# Designing a nanobody against a myotubularin phosphatase domain-containing protein

The target is a myotubularin phosphatase domain-containing protein from Amniota: MKTTEWRLSYVNKEFSVCSSYPPVVIVPESVSDDELRRVATFRQGGRFPVLSYYHTKNKMVIMRSSQPLTGTNGRRCREDEKLINATLRHGFRGYIIDTRSLNVAQQARAKGGGFEQEVHYPMWRRIHKCIERPVWTSWLPTATIHIIVKL

The starting nanobody, numbered sequentially along its chain: QVQLVESGGGLVQAGGSLRLSCAASGRTDHIFAMGWFRQAQGKEREFVATIFNIGGLTYYTNSVKGRFTISRDDATNTVYLQMNSLKPEDTAIYYCAAAQNISGLLFGSPSGYGYWGQGTQVTVSS

Modelled complex:
Amino acid sequence: MKTTEWRLSYVNKEFSVCSSYPPVVIVPESVSDDELRRVATFRQGGRFPVLSYYHTKNKMVIMRSSQPLTGTNGRRCREDEKLINATLRHGFRGYIIDTRSLNVAQQARAKGGGFEQEVHYPMWRRIHKCIERPVWTSWLPTATIHIIVKL
Amino acid sequence: QVQLVESGGGLVQAGGSLRLSCAASGRTDHIFAMGWFRQAQGKEREFVATIFNIGGLTYYTNSVKGRFTISRDDATNTVYLQMNSLKPEDTAIYYCAAAQNISGLLFGSPSGYGYWGQGTQVTVSS
Repeated sequence: MKTTEWRLSYVNKEFSVCSSYPPVVIVPESVSDDELRRVATFRQGGRFPVLSYYHTKNKMVIMRSSQPLTGTNGRRCREDEKLINATLRHGFRGYIIDTRSLNVAQQARAKGGGFEQEVHYPMWRRIHKCIERPVWTSWLPTATIHIIVKL
Repeated sequence: QVQLVESGGGLVQAGGSLRLSCAASGRTDHIFAMGWFRQAQGKEREFVATIFNIGGLTYYTNSVKGRFTISRDDATNTVYLQMNSLKPEDTAIYYCAAAQNISGLLFGSPSGYGYWGQGTQVTVSS
């Protein structure tokens, strides 16, 4: 079974795409920098999904991003779906963990935000946890965590 | 819980080569990245190269690209820095470092590297 191929991306050099991200990030190889820029317009604050954690033995992957800007009209971004799906491999289960309660996440749609809709991300299971924010995420008003675990 | 031991430093003439080794022991299954930093006398510690545990990805500071190669032997948990075409300005103490996760890691910065070796001296004579 092939694993996801990864690459360094310099799309955020000089902090040009997301001021809170490092200048170099790790993303799936199959997603171009132009596609990352499009995803950044769909994610609050330009915080497109990037690799946050990788466990060498069990191959668990954690990606981190901000909320998608779906709004009340349910806007979608094909590049965002491609990016998130590129992290998921056959034989693995993908979880999207939203640190907001479902109620808070639904209310965000009225303000232009939102959450990943199941119809657009059908291979992913969403979990809403009202988690007290850790210190390392204190600068991000919302955080979405993408966890890939082996079944 | 991770111990890093460097070796391979020494004295070499300009244009020469050295290979540094960094053996990691302990709880190495949580290491996300291993890298090399260097500190010349009177200067701040600076980034040299990193190798990631995902995809074999490598990242170099501009001044060493094309001259230095970082590599990893997964069987021995050892990271190498092959240094070719050495210049006097490469003279420094070279430190091996390891990071457990990416969320605090700023590429090109010692921040986020939680484990460090003792250092090995590299001296390049003109």

All structures and effects described here come from computational prediction and may not reflect real binding.

## CDR1 and CDR2 along the target's strands

Mutant F32L/Y59F/L105I shows a loss in predicted affinity against the starting design, which remains the baseline. In CDR1, F32 lies against target I26, L51 and Y54, whereas leucine meets only target Y53. In CDR2, Y59F keeps target V24 but loses L8 and Y10. In CDR3, L105I gives up a faint contact, and binder I102 loses its backbone hydrogen bond to target S52. No single mutation can be blamed.

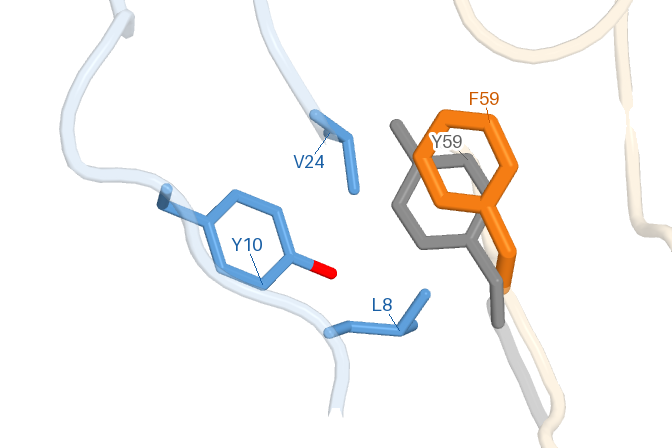
Y59F beside target L8, Y10 and V24, with the old side chain gray, the new one orange and target residues blue. Here and below, any dashes link polar atoms that lie close in one sampled model; a bond that most other predictions lack is treated as absent in the text.

The predicted outcome of L57Q/Y59I/N101D for target engagement is a large loss. In the baseline, binder L57 covers target W6, R7, L8 and I26, and binder N101 meets target Y53. The mutant cannot be placed reliably. Polar glutamine may suit that largely hydrophobic patch poorly, though the lost ring at 59 or the new charge at 101 could also matter.

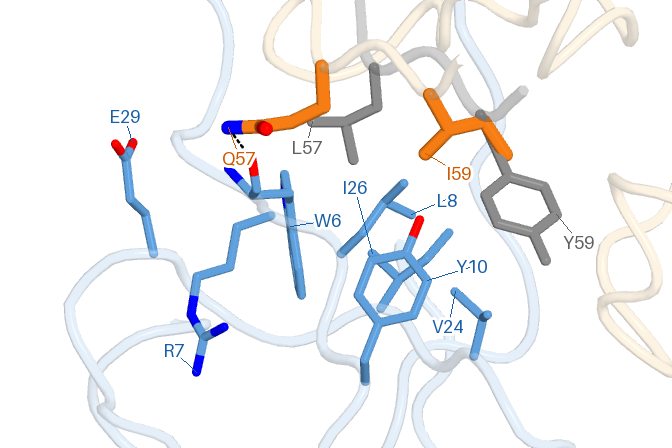
L57Q and Y59I with target W6, R7, L8, Y10, V24 and I26.

After H30T, the binder is expected to bind about as before. This CDR1 histidine only grazes target Y53 and H55, and threonine makes no lasting contact, so there seems little to lose. The baseline keeps H30.

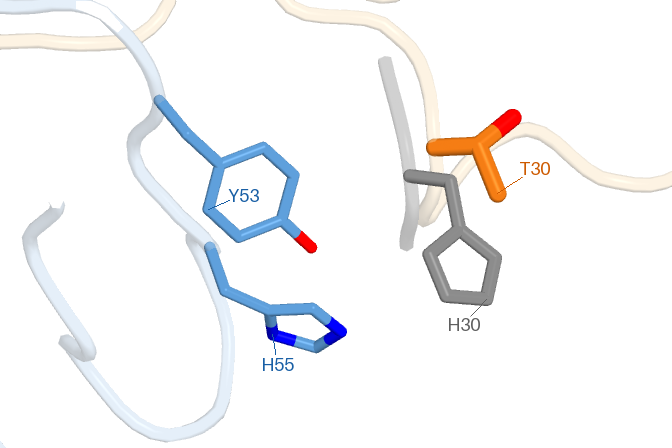
H30T near target Y53 and H55.

Mutant F32Y/L57I shows a large drop in predicted affinity. It has no dependable modelled position. Both mutations are conservative, but a hydroxyl near target I26 and L51, or a shifted branch point near target W6 and L8, could disturb close packing.

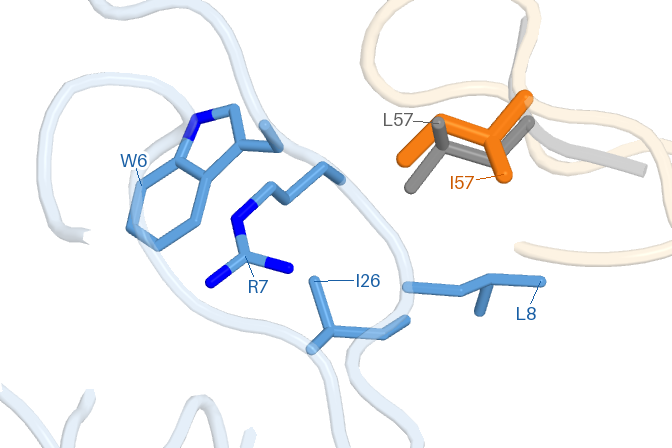
L57I with target W6, R7, L8 and I26.

For L57F alone, the computed outcome is a loss of engagement. Phenylalanine still meets target W6, R7 and L8 but no longer I26. Since both side chains are hydrophobic, the site appears to select for leucine's shape.

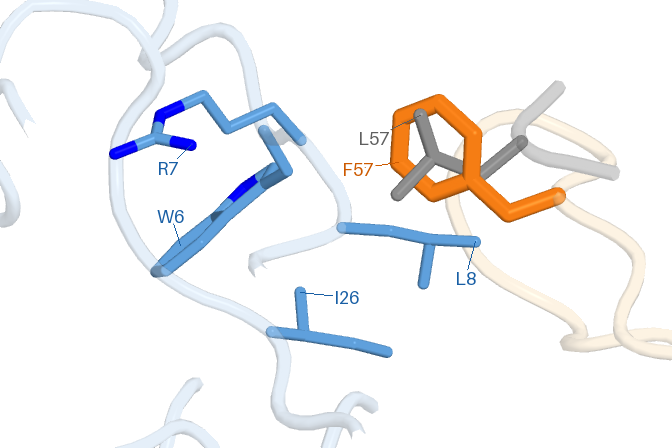
L57F with target W6, R7, L8 and I26.

After Y59F/Q100L, the binder is predicted to bind more loosely. F59 keeps target L8 and Y10 but loses V24. In CDR3, Q100L removes a marginal contact with target Y53, and binder L106 leaves target P22. The tyrosine hydroxyl may help seat the ring, although its effect is not isolated.

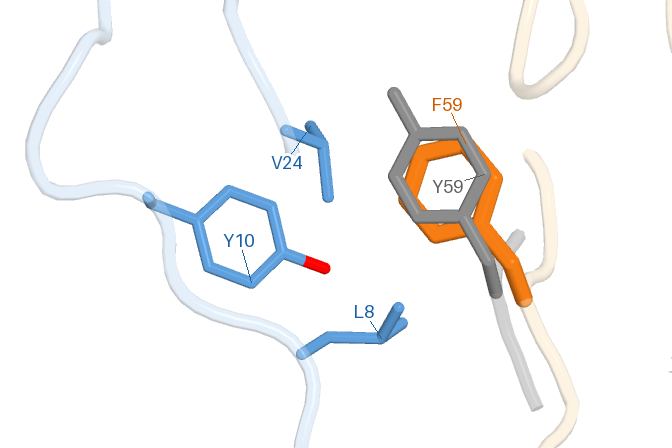
Y59F with target L8, Y10 and V24.

Mutant D29P/T58L shows essentially no change in predicted affinity and is not kept. Proline loses the CDR1 contact with target K57, while position 58 still only brushes target L8. Among other shifts, binder H30 gains a hydrogen bond to target H55 and binder I102 loses its bond to target S52, so gains and losses may cancel.

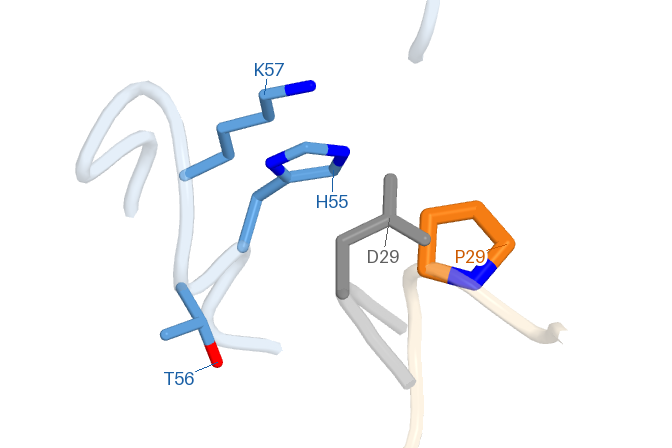
D29P near target H55, T56 and K57.

## CDR3 and the target's loops

The predicted outcome of L105R/L106P is better engagement, and this mutant becomes the baseline. Binder L106 rests on target P22, whereas proline contacts both P22 and P23. Its ring may fit these target prolines while stiffening CDR3. Position 105 only skims target P22 before and after, though arginine may still contribute. Binder D29 loses its contact with target K57.

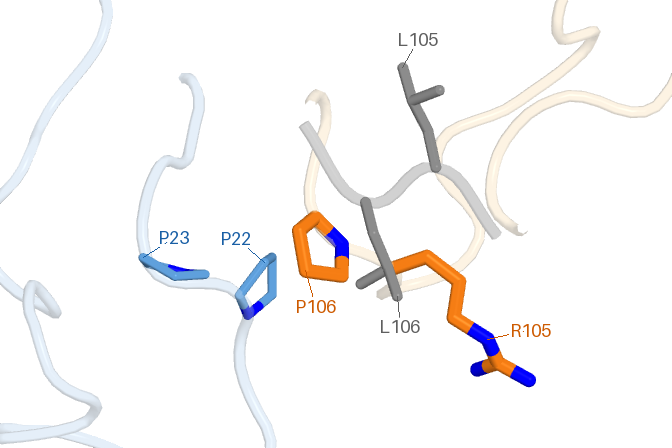
L105R and L106P beside target P22 and P23.

After H30S/I54V/I102H, the binder is expected to bind more tightly, and all three mutations are carried forward. H102 keeps the backbone bond to target S52 and trades target L51 for packing and a backbone hydrogen bond with target W139. The smaller V54 in CDR2 retains target W6, L51 and Y54 and adds I26. S30 rests against target Y53, to which H30 had a hydrogen bond. Elsewhere, binder D29 gains target T56 and K57, while binder F107 loses target V24 and I26. The reach to W139 and valine's fit are plausible causes, but neither is isolated.

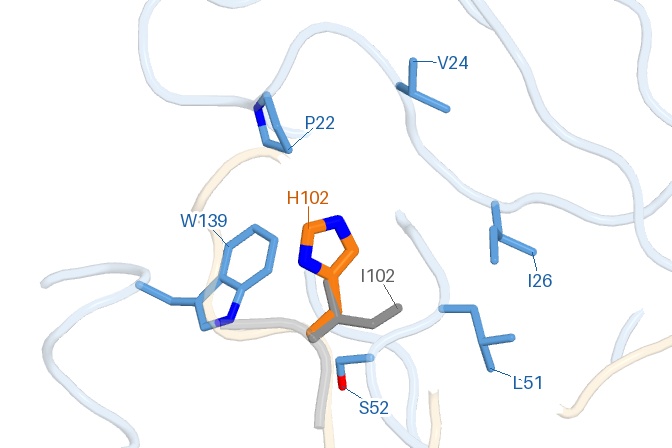
I102H with target residues including L51, S52 and W139.

## CDR2 and CDR3 across the strands and loops

Mutant N53Y/V54L/R105G shows a large loss in predicted affinity. With no trustworthy placement, only the old contacts offer clues. Binder N53 hydrogen-bonds to the backbone of target Y54, which bulky tyrosine may be unable to do. Leucine could also crowd the valine site, and glycine could loosen CDR3.

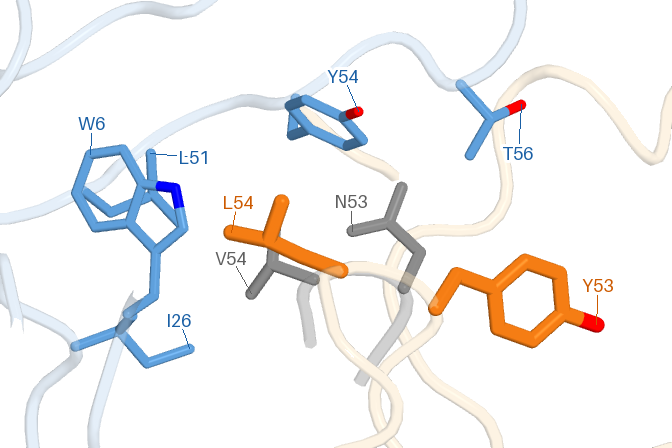
N53Y and V54L with target W6, I26, L51, Y54 and T56.

The modelled outcome of Y59F/S103F/R105F is much poorer engagement. Binder S103 makes a backbone hydrogen bond to target W139, whereas F103 lies against target R64. F59 loses target V24, and position 105 stays peripheral. The whole binder shifts and its D29 loses both bonds to target T56, perhaps because the bulk at 103 needs room.

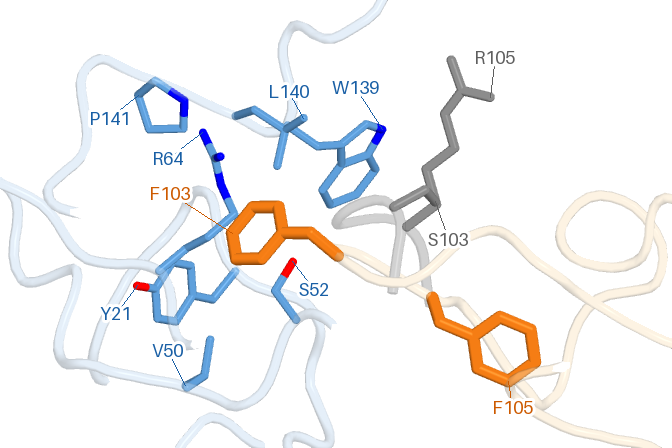
S103F and R105F with target residues including Y21, R64 and W139.

After S30I/L57D/T58W, the binder is predicted to bind far more loosely. Its position on the target becomes uncertain. Burying a charged aspartate against target W6, L8 and I26 would probably be costly, although the larger residues at 30 and 58 may share responsibility.

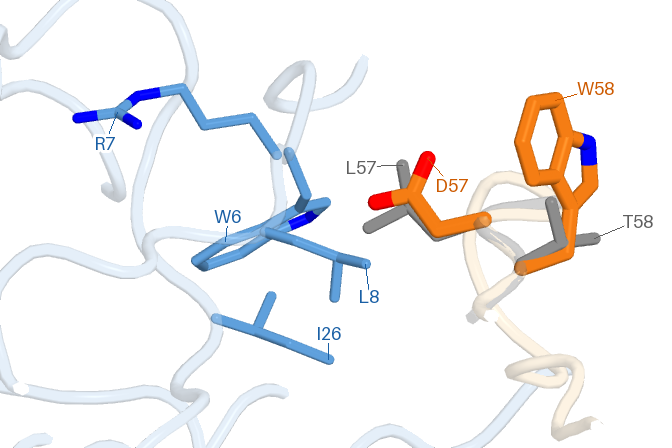
L57D and T58W, laid onto the baseline pose, with target W6, R7, L8 and I26.

Mutant N101S shows a gain in predicted affinity and becomes the baseline. Both asparagine and serine only graze target S52 and Y53, so direct contacts do not explain it. However, binder S103 gains a backbone hydrogen bond to target T137, and binder F107 returns to target V24 and I26. The smaller side chain may let CDR3 settle more closely.

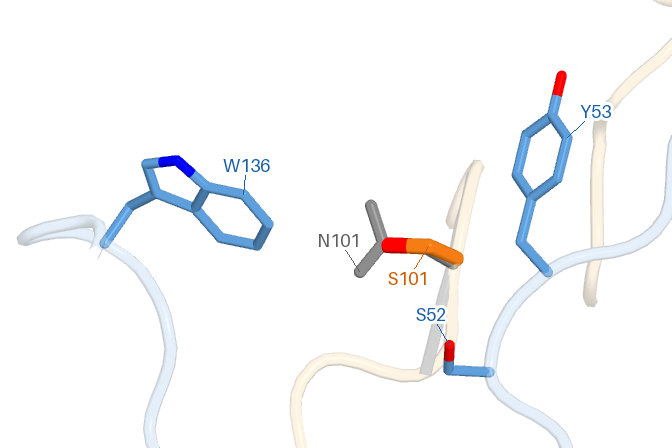
N101S near target S52, Y53 and W136.

For L57D/G104L/R105H, the computed outcome is a large loss of engagement. Binder G104 and R105 both make backbone hydrogen bonds to target S138 in the baseline, while the mutant has no reliable arrangement. Aspartate again faces a mostly hydrophobic patch, and leucine may not allow the loop shape that glycine does.

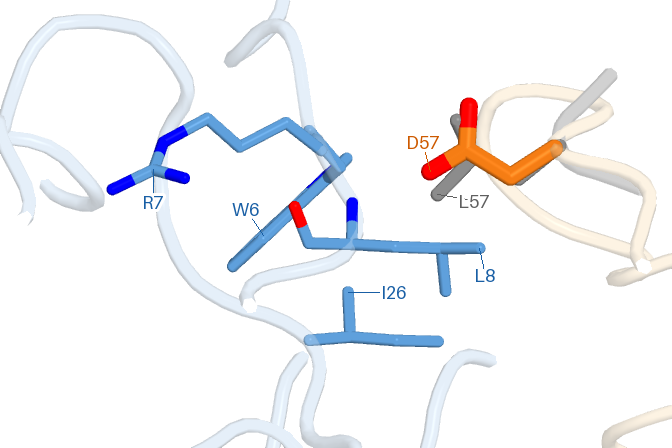
L57D, laid onto the baseline pose, with target W6, R7, L8 and I26.

## The surface around target L51 and Y53

After F32Y, the binder is expected to bind more loosely. F32 contacts target I26, L51, S52 and Y53, while tyrosine keeps only L51 and Y53. Binder S30 also loses target H55. The hydroxyl is the sole change, which suggests that this site has little room for a polar tip.

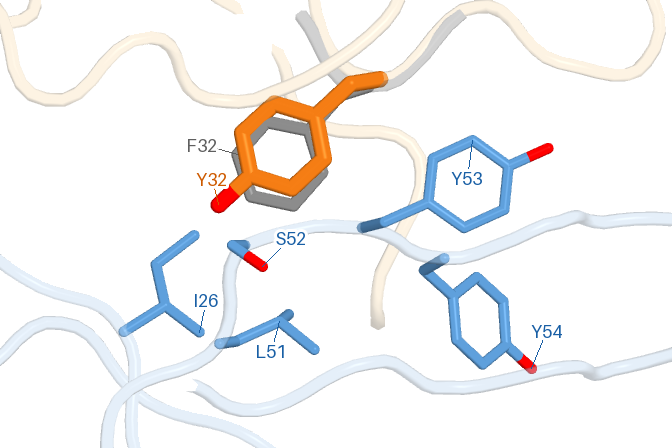
F32Y with target I26, L51, S52, Y53 and Y54.

Mutant S30G shows about the same predicted affinity, and the baseline keeps serine. Packing against target Y53 and H55 fades to glancing contact. As with H30T, the side chain here seems to matter little.

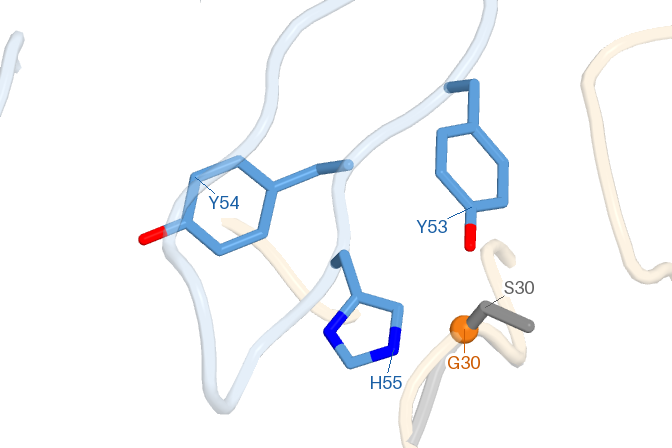
S30G near target Y53, Y54 and H55.

The predicted outcome of V54M/P106I for engagement is a large loss. Methionine keeps target W6, L51 and Y54 but loses I26, and isoleucine gives up proline's contact with target P23. Binder D29 also loses its bonds to target T56, although binder N53 gains one. Poorer fit at either mutated site could be responsible.

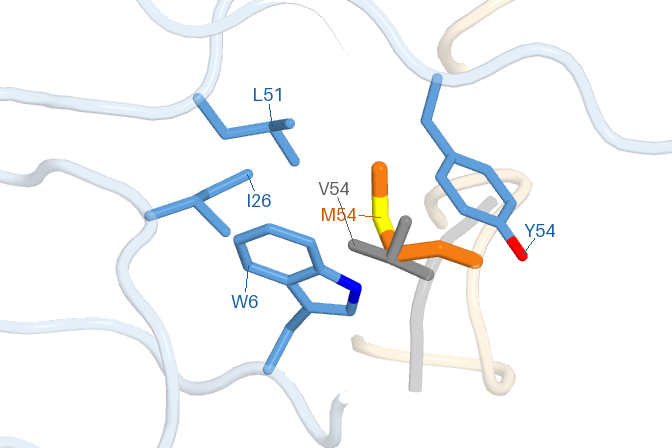
V54M with target W6, I26, L51 and Y54.

## The loops at target K57 and S138

After D29A/S103L/F107M, the binder is predicted to bind much more weakly. Alanine loses the salt bridge to target K57 and the bonds to target T56. L103 exchanges backbone hydrogen bonds with target T137 and S138 for contact with target R64 and W139, while M107 leaves target V24 and I26. The new packing apparently cannot offset these combined losses.

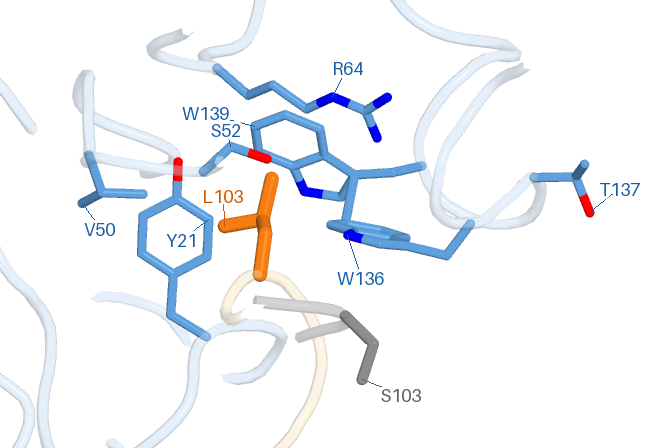
S103L with target residues including R64, T137 and W139.

## The interface as a whole

The best design carries H30S/I54V/N101S/I102H/L105R/L106P and is predicted to bind far better than the start: QVQLVESGGGLVQAGGSLRLSCAASGRTDSIFAMGWFRQAQGKEREFVATIFNVGGLTYYTNSVKGRFTISRDDATNTVYLQMNSLKPEDTAIYYCAAAQSHSGRPFGSPSGYGYWGQGTQVTVSS

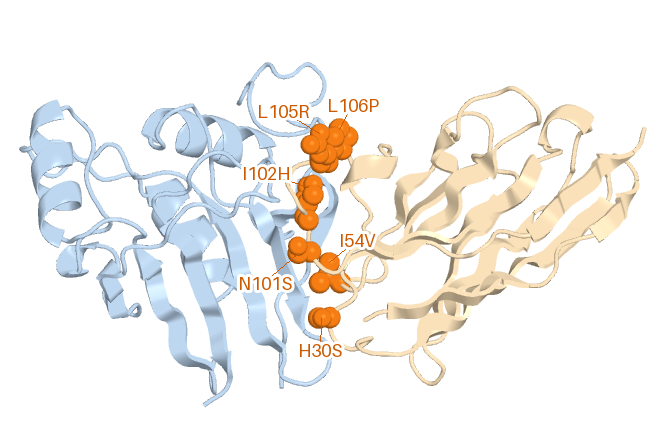
The final complex, with the target pale blue, the binder pale orange and side chains that differ from the start as orange spheres.

The predictions favor closely fitted hydrophobic side chains over target W6, L8, V24, I26 and L51. Binder F32, F52, V54, L57, Y59 and F107 supply them. Single mutations support phenylalanine at 32 and leucine at 57. The evidence for V54, Y59 and F107 comes from combined mutations, and F52 is untested.

Around this patch, the favored design makes polar contacts, many through the backbone. Binder D29 meets target T56 and K57, binder N53 meets target Y54, and binder H102 links target S52 and W139. In CDR3, small residues at 101, 103 and 104 accompany bonding to target T137 and S138, which binder R105 joins, and proline at 106 sits against target P23. Binder position 30 appears tolerant.

The predictions argue against a hydroxyl on the ring at 32 and an aromatic ring at 57. With less certainty, because these mutations come in combination, they also disfavor polar or charged residues at 57, longer side chains at 54, replacement of Y59, and bulk at 53, 103 or 104.